Engineer: Which surface of the target does the binder cover?

Analyst: The target is the molybdopterin synthase sulfur carrier subunit from Breoghania. The binder, an antibody Fv, covers a patch of helices, strands and loops where hydrophobic side chains lie among charged ones. All structures and binding effects here come from prediction, with nothing measured.

Engineer: The target sequence is MSETNLTSPVGTRRIQLRAGLVERAAMPFLDIPVPAQASAAALRAGIAEAYPELADVLGGCLLIAGDRVLGEDETVSAGMPLALVPPMRGG

The starting Fv, our first template, is VH: QVQLQQSGAELVKPGASVKISCKASGVTDTYPYYNWVKQRPGKGLEWIGQILLKYGLTNYNGKFKGKATLTADKSSSTAYMQLSSLSSEDSAVYFCARNGEGRPPSLMHYWGQGTSVTVSS VL: DIQMTQTTSSLSASLGDRVTISCRASQDISKFLNWYQQKPDGTVKLLIYYSSRLASGVPSRFSGSGSGTDYSLTISNLEQEDIATYFCQQYLEPPLTFGGGTKLEIK

Computed backbone of the complex, before any changes:
């Protein structure tokens, strides 16, 4: 049994909020505690735990790293800008 | 009903240190953020910093780096602030305040009663 | 750092009055602003967050408004228990900063 991944330092990761999520959270961004190298799934889980008021819309939101959408198992480097975006309507 | 109980008033000599406690009761949640605020008469309110109880993660006002150290004991739902190298400028009432469940860290929903610190020569 | 200014340091009004307390930020804070009440005994309570949202348990005679740099707290139908000092506070970015406070007295 390995506890070593639970001893990795938990840090604060900032995720910018876009569109109506700002109004819903009453914040421009979220700060969530995650390990420095977190998957998109870990980020989503961290958001749901830290900000339960977002949990019911989170499954419909996109996590963006820089200018591209993260896959669920994709790990994000510590310096990459992150955003949470509701689904966009097509044009 | 959330209640924050702070430790009692402190009378200390210049150069000493003091540690103020802030114990929460009446809530169970996973993400309590505790903010610390200084109030001197005529100087208004100053934010010192915040700590996430669960992980001990801190964010400090740069003015208080080196002066204040924030720690936490999650098993007792208690946040602490230590003030070091005390001088007359540190004489103030110090409040702890925490967010409501699921609310942003910087929203100070619940406030302790305040702890008076007096630094006397 | 974002400076918060409450130019009126004290204000006197009669029971039943409508009172407005102003707060100005040194830059656009996009409604990330709270209002707090500090009673004479020193106890502090959140009234309003995000410029206009009423905190739980706060009477509806309290309301907040504003955007950009200019914000206000309004108390309608002033009551004796509203004797307090009122502070605005921005939370757009650390360090969190407060206005200097407006002390409300009832004539």
């Amino acid at each position: 049994m390995s506890e070593t991944n639970l001893t990795s330092p938990v840090g604060t990761r900032r995720i910018q909020l876009r569109a109506g999520l700002v109004e819903r959270a009453a914040m421009p961004f979220l700060d969530i505690p995650v390990p420095a190298q977190a998957s998109a799934a870990a980020l989503r889980a961290g958001i749901a735990e830290a900000y339960p008021e977002l949990a019911d819309v989170l499954g419909g939101c996109l996590l963006i790293a820089g200018d591209r959408v993260l896959g669920e198992d994709e790990t994000v480097s510590a310096g990459m800008p992150l955003a949470l975006v509701p689904p966009m309507r097509g044009g | 009903q959330v209640q924050l109980q702070q430790s009692g008033a402190e009378l200390v000599k210049p150069g000493a240190s003091v540690k103020i406690s802030c114990k929460a009761s009446g809530v169970t949640d996973t993400y309590p953020y505790y903010n610390w605020v200084k109030q001197r008469p005529g100087k208004g309110l100053e934010w010192i910093g915040q700590i996430l109880l669960k992980y001990g993660l801190t964010n400090y006002n740069g003015k208080f780096k080196g002066k204040a150290t924030l720690t936490a004991d999650k098993s007792s739902s208690t946040a602490y602030m230590q003030l070091s190298s005390l001088s007359s400028e540190d004489s103030a009432v110090y409040f702890c305040a925490r967010n409501g469940e699921g609310r942003p860290p910087s929203l100070m929903h619940y406030w302790g009663q305040g702890t008076s610190v007096t630094v006397s020569s | 750092d974002i400076q918060m200014t409450q130019t009126t340091s004290s204000l006197s009004a009669s029971l039943g009055d409508r009172v407005t307390i102003s707060c100005r930020a040194s830059q656009d804070i996009s409604k990330f602003l709270n209002w707090y009440q500090q009673k004479p005994d020193g106890t502090v309570k959140l009234l309003i967050y995000y410029s206009s949202r009423l905190a739980s348990g706060v009477p509806s005679r309290f309301s907040g408004s504003g955007s950009g740099t200019d914000y206000s707290l309004t108390i309608s139908n002033l009551e004796q228990e509203d004797i307090a000092t009122y502070f605005c506070q921005q939370y757009l970015e650390p360090p969190l900063t407060f206005g200097g406070g407006t002390k409300l007295e009832i004539k």

Analyst: Numbering is sequential along each chain. Binder residues are marked VH or VL, and unmarked ones are the target's. Each variant is compared with the template, the best design so far.

Engineer: Take VL F32M and Y50H. VL Phe32 rests against Val22, Ala26, Met27 and Pro28, while VL Tyr50 hydrogen-bonds to Glu23 and lies against it and Ala26. How does the variant fare?

Analyst: It ranks far lower, with no reliable binding pose to read contacts from. Methionine is more flexible than phenylalanine, and histidine is shorter than tyrosine, so either could loosen the fit around Ala26.

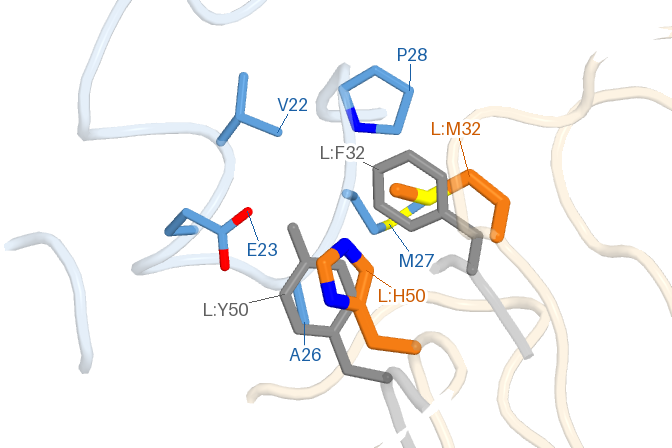
VL F32M and Y50H near Val22, Glu23, Ala26, Met27 and Pro28, with old side chains gray, new ones orange and target residues blue. In every panel, a dashed line is a polar contact in that particular model; the text follows the consensus of the predictions, so the two can differ.

Engineer: What about VH Y31F and P104A with VL L92D? VH Tyr31 contacts Pro33, Glu49 and Ala50, VH Pro104 meets Met27, and VL Leu92 grazes Pro28 and Phe29.

Analyst: That ranks much lower, and the Fv has no dependable placement. Aspartate beside nonpolar Pro28 and Phe29 may be costly, since burying a charge means stripping away its water, but the three swaps can't be separated.

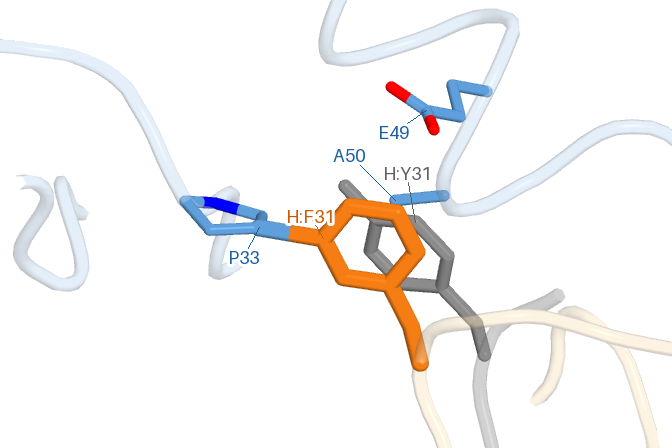
VH Y31F with Pro33, Glu49 and Ala50.

Engineer: Now combine VH L57D and P104A with VL Y91H. VH Leu57 touches Val10, Gly11 and Pro33, VH Pro104 touches Met27, and VL Tyr91 hydrogen-bonds to the Ala26 backbone.

Analyst: The ranking drops steeply and the pose is uncertain. Aspartate puts charge in a hydrophobic spot, and histidine may be too short to reach that backbone. Either is a plausible cause.

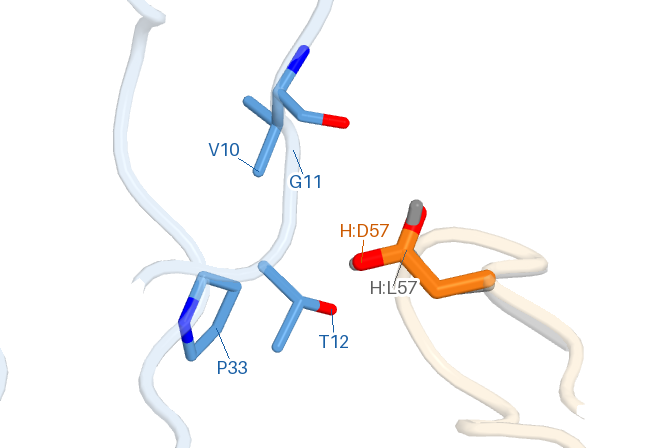
VH L57D, overlaid on the template's pose, with Val10, Gly11, Thr12 and Pro33.

Engineer: And VH Y55W with VL Y50G and R53D? VH Tyr55 covers Val10 and Pro33, and VL Tyr50 contacts Glu23 and Ala26. VL Arg53 forms a salt bridge with Glu23 and hydrogen-bonds to its backbone.

Analyst: Far lower, without a trustworthy complex. Glycine removes one partner of Glu23, and aspartate turns another into a like charge. I suspect that repulsion, though the tryptophan may contribute.

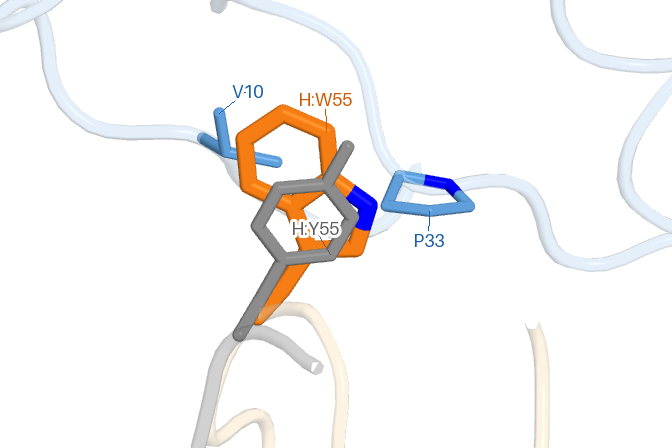
VH Y55W, overlaid on the template's pose, with Val10 and Pro33.

Engineer: Consider VH Y31D and Y33H with VL F32G. VH Tyr31 lies against Pro33, Glu49 and Ala50, VH Tyr33 brushes Asp31, and VL Phe32 spans Val22 and Ala26 through Pro28.

Analyst: This one falls well below the template, and its docking is unresolved. Glycine would leave a hydrophobic patch uncovered, while the new aspartate could repel Glu49.

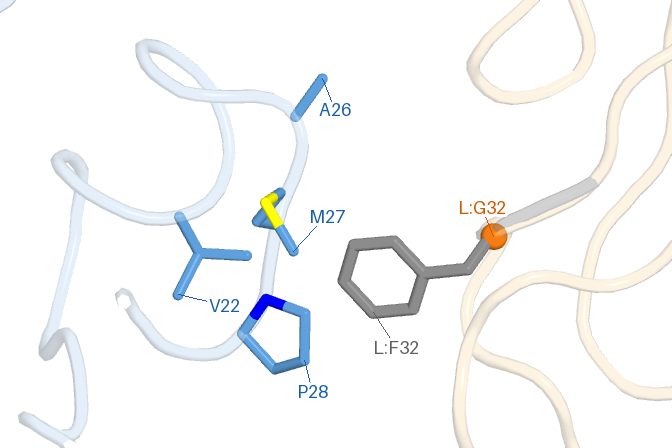
VL F32G, overlaid on the template's pose, with Val22, Ala26, Met27 and Pro28.

Engineer: What do VH N99P and E101K do? Neither original residue has a consistent target contact.

Analyst: The variant ranks about level, so the template stays. Neither new residue engages the target, and VH Leu57 loses touch with Gly11. Even a charge reversal seems to matter little when it finds no partner.

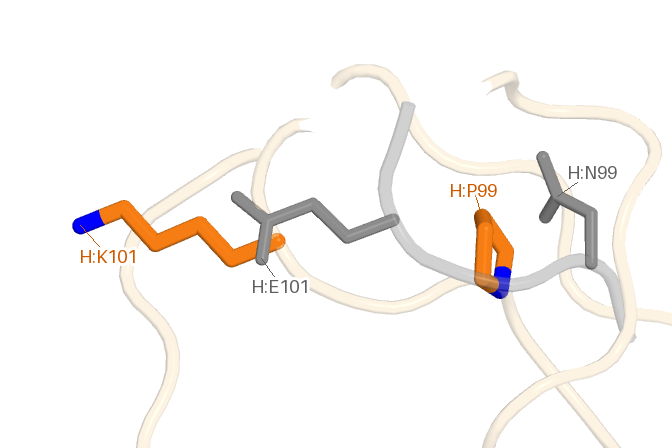
VH N99P and E101K, with no target residue near enough to draw.

Engineer: Suppose we pair VH Y31F with Y55I. The first tyrosine meets Pro33, Glu49 and Ala50, and the second meets Val10 and Pro33.

Analyst: The pair ranks lower. VH Phe31 keeps the old contacts, but VH Ile55 touches Gly11 instead. VH Leu52 also loses Pro33, and VH Leu57 loses Val10 and Gly11. That suggests the flat ring of VH Tyr55 supports the surrounding hydrophobic cluster, though neither swap is isolated.

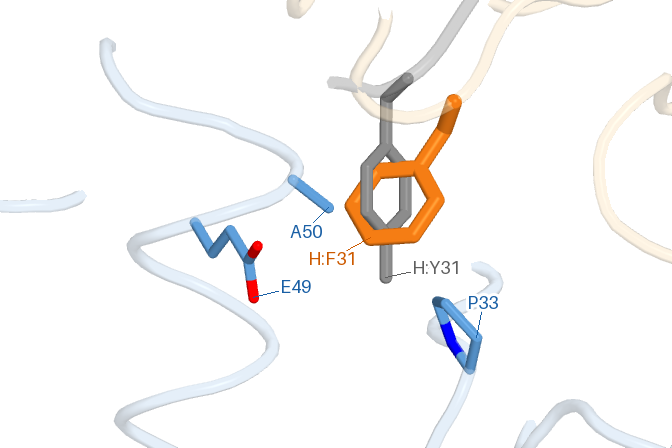
VH Y31F beside Pro33, Glu49 and Ala50.

Engineer: How about VH E101R with VL K31S and Y91F? VH Glu101 has no regular partner, VL Lys31 forms a salt bridge with Glu23, and VL Tyr91 bonds to the Ala26 backbone.

Analyst: It ranks far lower, and no pose is convincing. Serine can't make a salt bridge, and phenylalanine has no hydroxyl to donate a hydrogen bond, so the loss of those polar links may explain it.

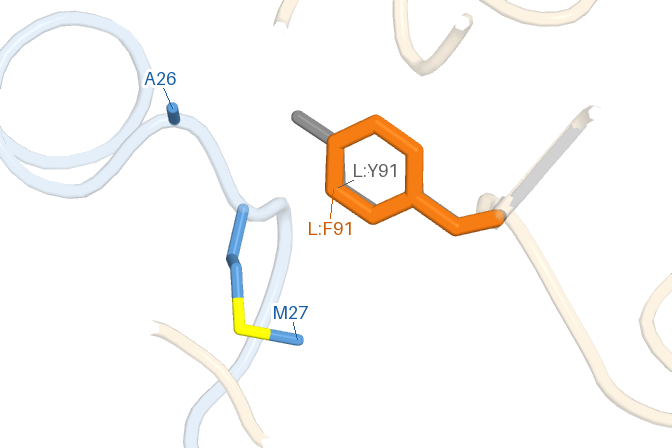
VL Y91F, overlaid on the template's pose, with Ala26 and Met27.

Engineer: Then VH P104T and VL Y91L, replacing a proline against Met27 and the tyrosine bonded to the Ala26 backbone?

Analyst: A large fall in rank, with the binding mode undetermined. Like histidine and phenylalanine, leucine at VL 91 lacks the tyrosine hydroxyl. That fits a need for its hydrogen bond, although each came with other swaps.

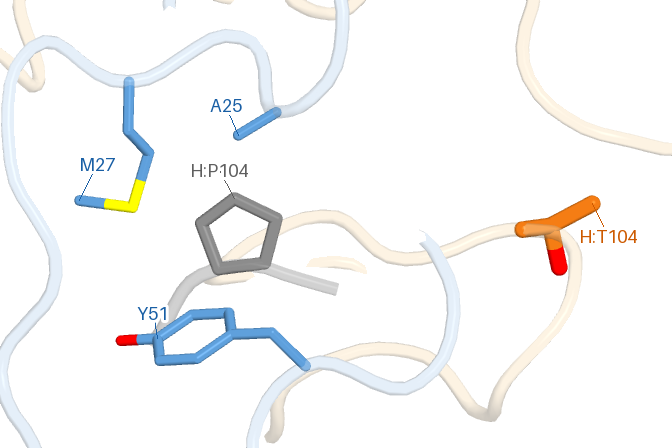
VH P104T, overlaid on the template's pose, with Ala25, Met27 and Tyr51.

Engineer: Try VH Y33A and P104T with VL F32W. VH Tyr33 just reaches Asp31, VH Pro104 contacts Met27, and VL Phe32 sits over Val22, Ala26, Met27 and Pro28.

Analyst: It ranks much lower and can't be placed with confidence. Tryptophan may be too bulky there. Smaller, more flexible and larger replacements for VL Phe32 all appear in poorly ranked variants, hinting at a close shape match.

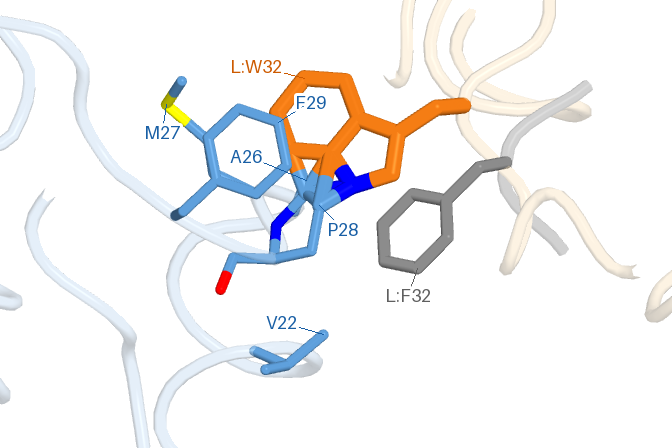
VL F32W with Val22, Ala26, Met27, Pro28 and Phe29.

Engineer: What happens with VL Y49T and Y50P? Framework residue VL Tyr49 leans on Ala26, and VL Tyr50 contacts both Ala26 and Glu23.

Analyst: The variant lands far lower, with no clear pose. It removes both rings and the hydroxyl that bonds to Glu23, and proline may also distort the loop.

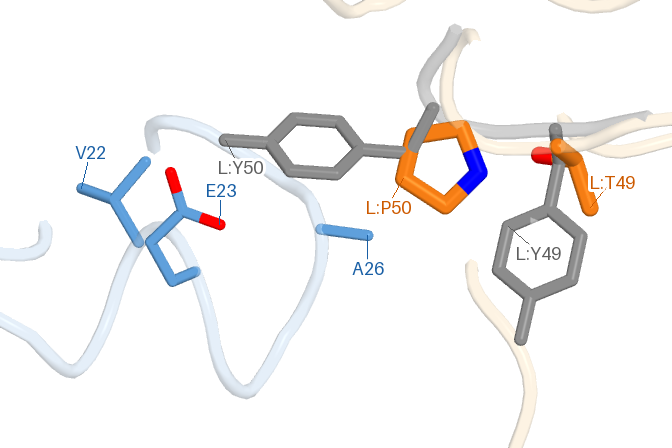
VL Y49T and Y50P, overlaid on the template's pose, with Val22, Glu23 and Ala26.

Engineer: And VH L52K with VL Y50H? VH Leu52 touches Pro33, while VL Tyr50 hydrogen-bonds to Glu23 and flanks Ala26.

Analyst: Much lower, and the complex is again uncertain. Pro33 offers nothing to neutralize a lysine, and histidine probably can't match tyrosine's combination of reach and ring surface.

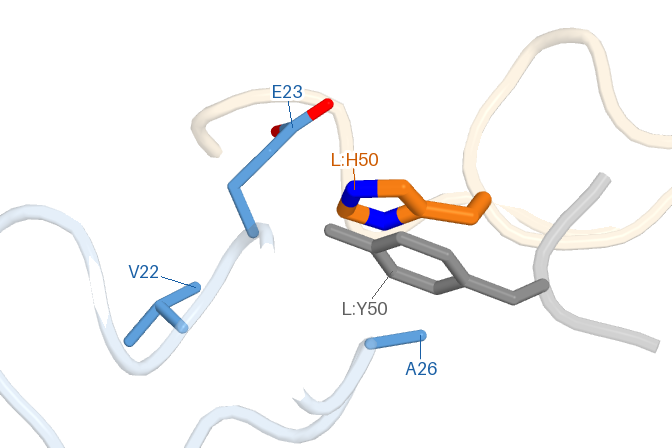
VL Y50H with Val22, Glu23 and Ala26.

Engineer: Take VH Y55I and L57I. Both original residues contact Val10 and Pro33, and the leucine also meets Gly11.

Analyst: Together they rank lower. VH Ile55 only skims Pro33, VH Ile57 shifts to Pro9, Gly11 and Thr12, and VH Pro105 loses Tyr51. Both variants with VH Y55I rank lower, so the missing ring is the likelier cause.

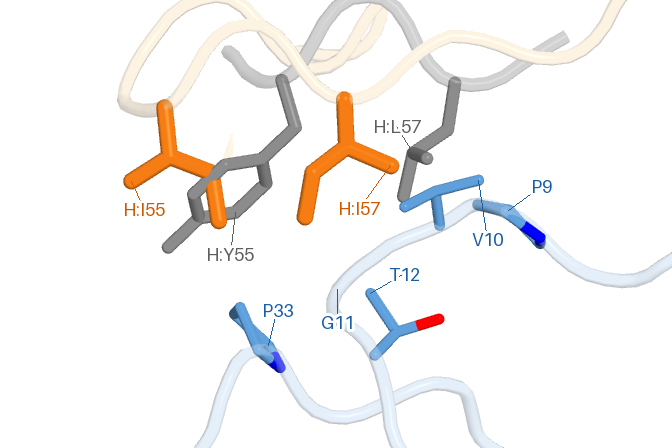
VH Y55I and L57I with Pro9, Val10, Gly11, Thr12 and Pro33.

Engineer: What about VH L52W and L57W? VH Leu52 rests on Pro33, and VH Leu57 on Val10, Gly11 and Pro33.

Analyst: This ranks lower than the template. VH Trp52 keeps Pro33 and gains Ala50, but VH Trp57 touches only Thr12, and VH Tyr31 loses Pro33, Glu49 and Ala50. The big rings appear to crowd out a useful neighbor.

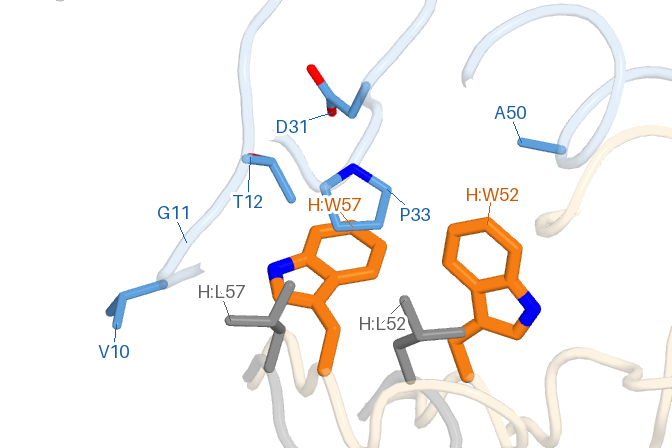
VH L52W and L57W with Val10, Gly11, Thr12, Asp31, Pro33 and Ala50.

Engineer: Now VH G102N and VL L92V. The glycine lightly touches Ala50, Tyr51, Pro52 and Glu53, and the leucine lightly touches Pro28 and Phe29.

Analyst: The variant ranks far lower and has no credible pose. Such faint contacts don't explain that. Perhaps the loop needs glycine's flexibility or leaves no room for a side chain.

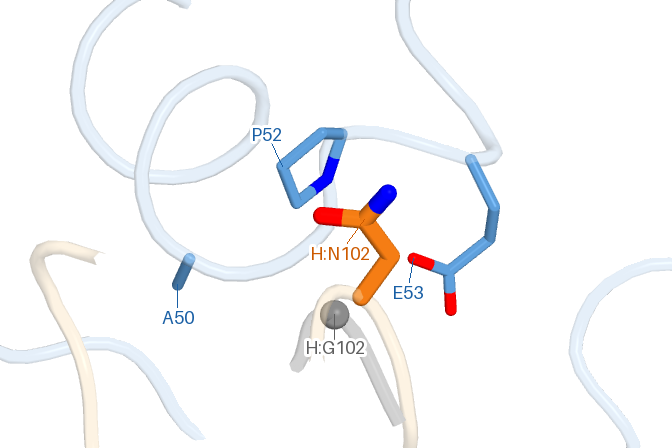
VH G102N with Ala50, Pro52 and Glu53.

Engineer: How do VH K54R, E101Y and P104S fare? VH Lys54 forms a salt bridge with Glu49, VH Glu101 has no stable contact, and VH Pro104 sits against Met27.

Analyst: They rank higher, and this variant becomes the template. VH Arg54 keeps the bridge, VH Ser104 keeps Met27, and VH Tyr101 now lies against Pro52. VH Thr30 gains contact with Glu49 and VH Arg103 a salt bridge with Glu53, while VH Leu57 loses Pro33 and VH Pro105 loses Tyr51. Rings pack well against proline, and removing a glutamate may suit this acidic helix, but the credit is shared. Evidently proline isn't essential at VH 104.

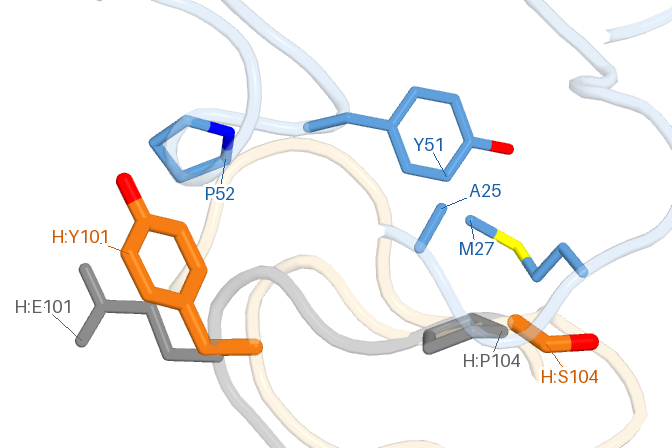
VH E101Y and P104S with Ala25, Met27, Tyr51 and Pro52.

Engineer: On that template, what about VH R103K and VL P94R? VH Arg103 pairs with Glu53, and VL Pro94 makes no lasting target contact.

Analyst: The ranking rises, and both swaps carry forward. VH Lys103 preserves the Glu53 salt bridge. VL Arg94 forms a new one with Asp31, although it also comes near positively charged Arg14. The attraction may outweigh that repulsion, but the lysine could contribute too.

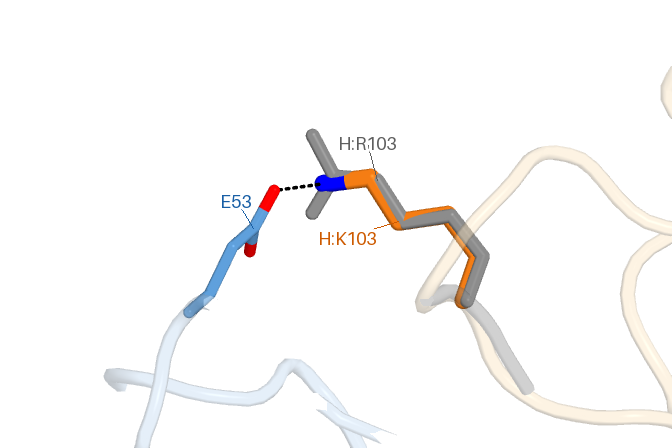
VH R103K with Glu53.

Engineer: And VH L57I with G100P? In this template VH Leu57 touches only Gly11, and VH Gly100 has no persistent contact.

Analyst: That ranks higher and takes over as the template. VH Ile57 contacts Val10, Gly11 and Thr12. VH Pro100 stays off the target, but VH Tyr101 gains a hydrogen bond to the Glu49 backbone, so proline may be steadying the loop. VH L57I also appears in a lower-ranked variant, but here it has a different template and VH Tyr55 intact.

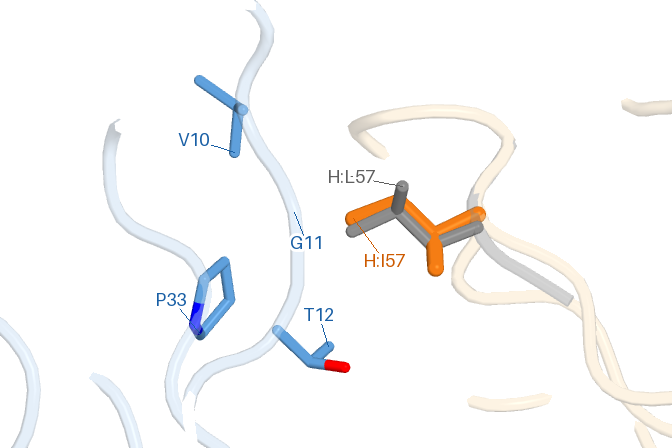
VH L57I with Val10, Gly11, Thr12 and Pro33.

Engineer: Which design is best overall?

Analyst: That last one, carrying VH K54R, L57I, G100P, E101Y, R103K and P104S with VL P94R. It ranks far higher than the start, and its predicted interface is moderately confident.

Its sequence is VH: QVQLQQSGAELVKPGASVKISCKASGVTDTYPYYNWVKQRPGKGLEWIGQILLRYGITNYNGKFKGKATLTADKSSSTAYMQLSSLSSEDSAVYFCARNPYGKSPSLMHYWGQGTSVTVSS VL: DIQMTQTTSSLSASLGDRVTISCRASQDISKFLNWYQQKPDGTVKLLIYYSSRLASGVPSRFSGSGSGTDYSLTISNLEQEDIATYFCQQYLERPLTFGGGTKLEIK

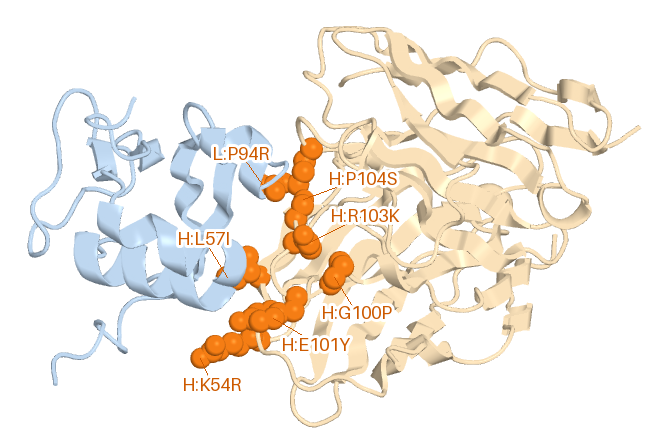
The whole final complex, with the target pale blue, the binder pale orange and side chains that differ from the start as orange spheres.

Engineer: So what does this target want from a binder?

Analyst: The predictions favor aromatic rings around Ala26: VL Phe32 across the hydrophobic patch, VL Tyr49 alongside, and VL Tyr50 and Tyr91 hydrogen-bonding to Glu23 and the Ala26 backbone. Around Val10 and Pro33, they favor VH Tyr31 and Tyr55 with medium-sized aliphatic residues at VH 52 and 57. VH Tyr101 suits Pro52 and the Glu49 backbone, and serine suffices at VH 104 against Met27.

They also favor positive partners for the acidic residues: VL Lys31 and Arg53 for Glu23, VH Arg54 for Glu49, VH Lys103 for Glu53, and VL Arg94 for Asp31.

Since the swaps come in groups, the cautions are inferences. The predictions argue against replacing the VL rings or VH Tyr55, putting charge on hydrophobic patches, and placing acids near Glu23 or Glu49. They also disfavor tryptophans at VH 52 and 57 together and, more tentatively, disturbing VH Gly102 or VL Leu92.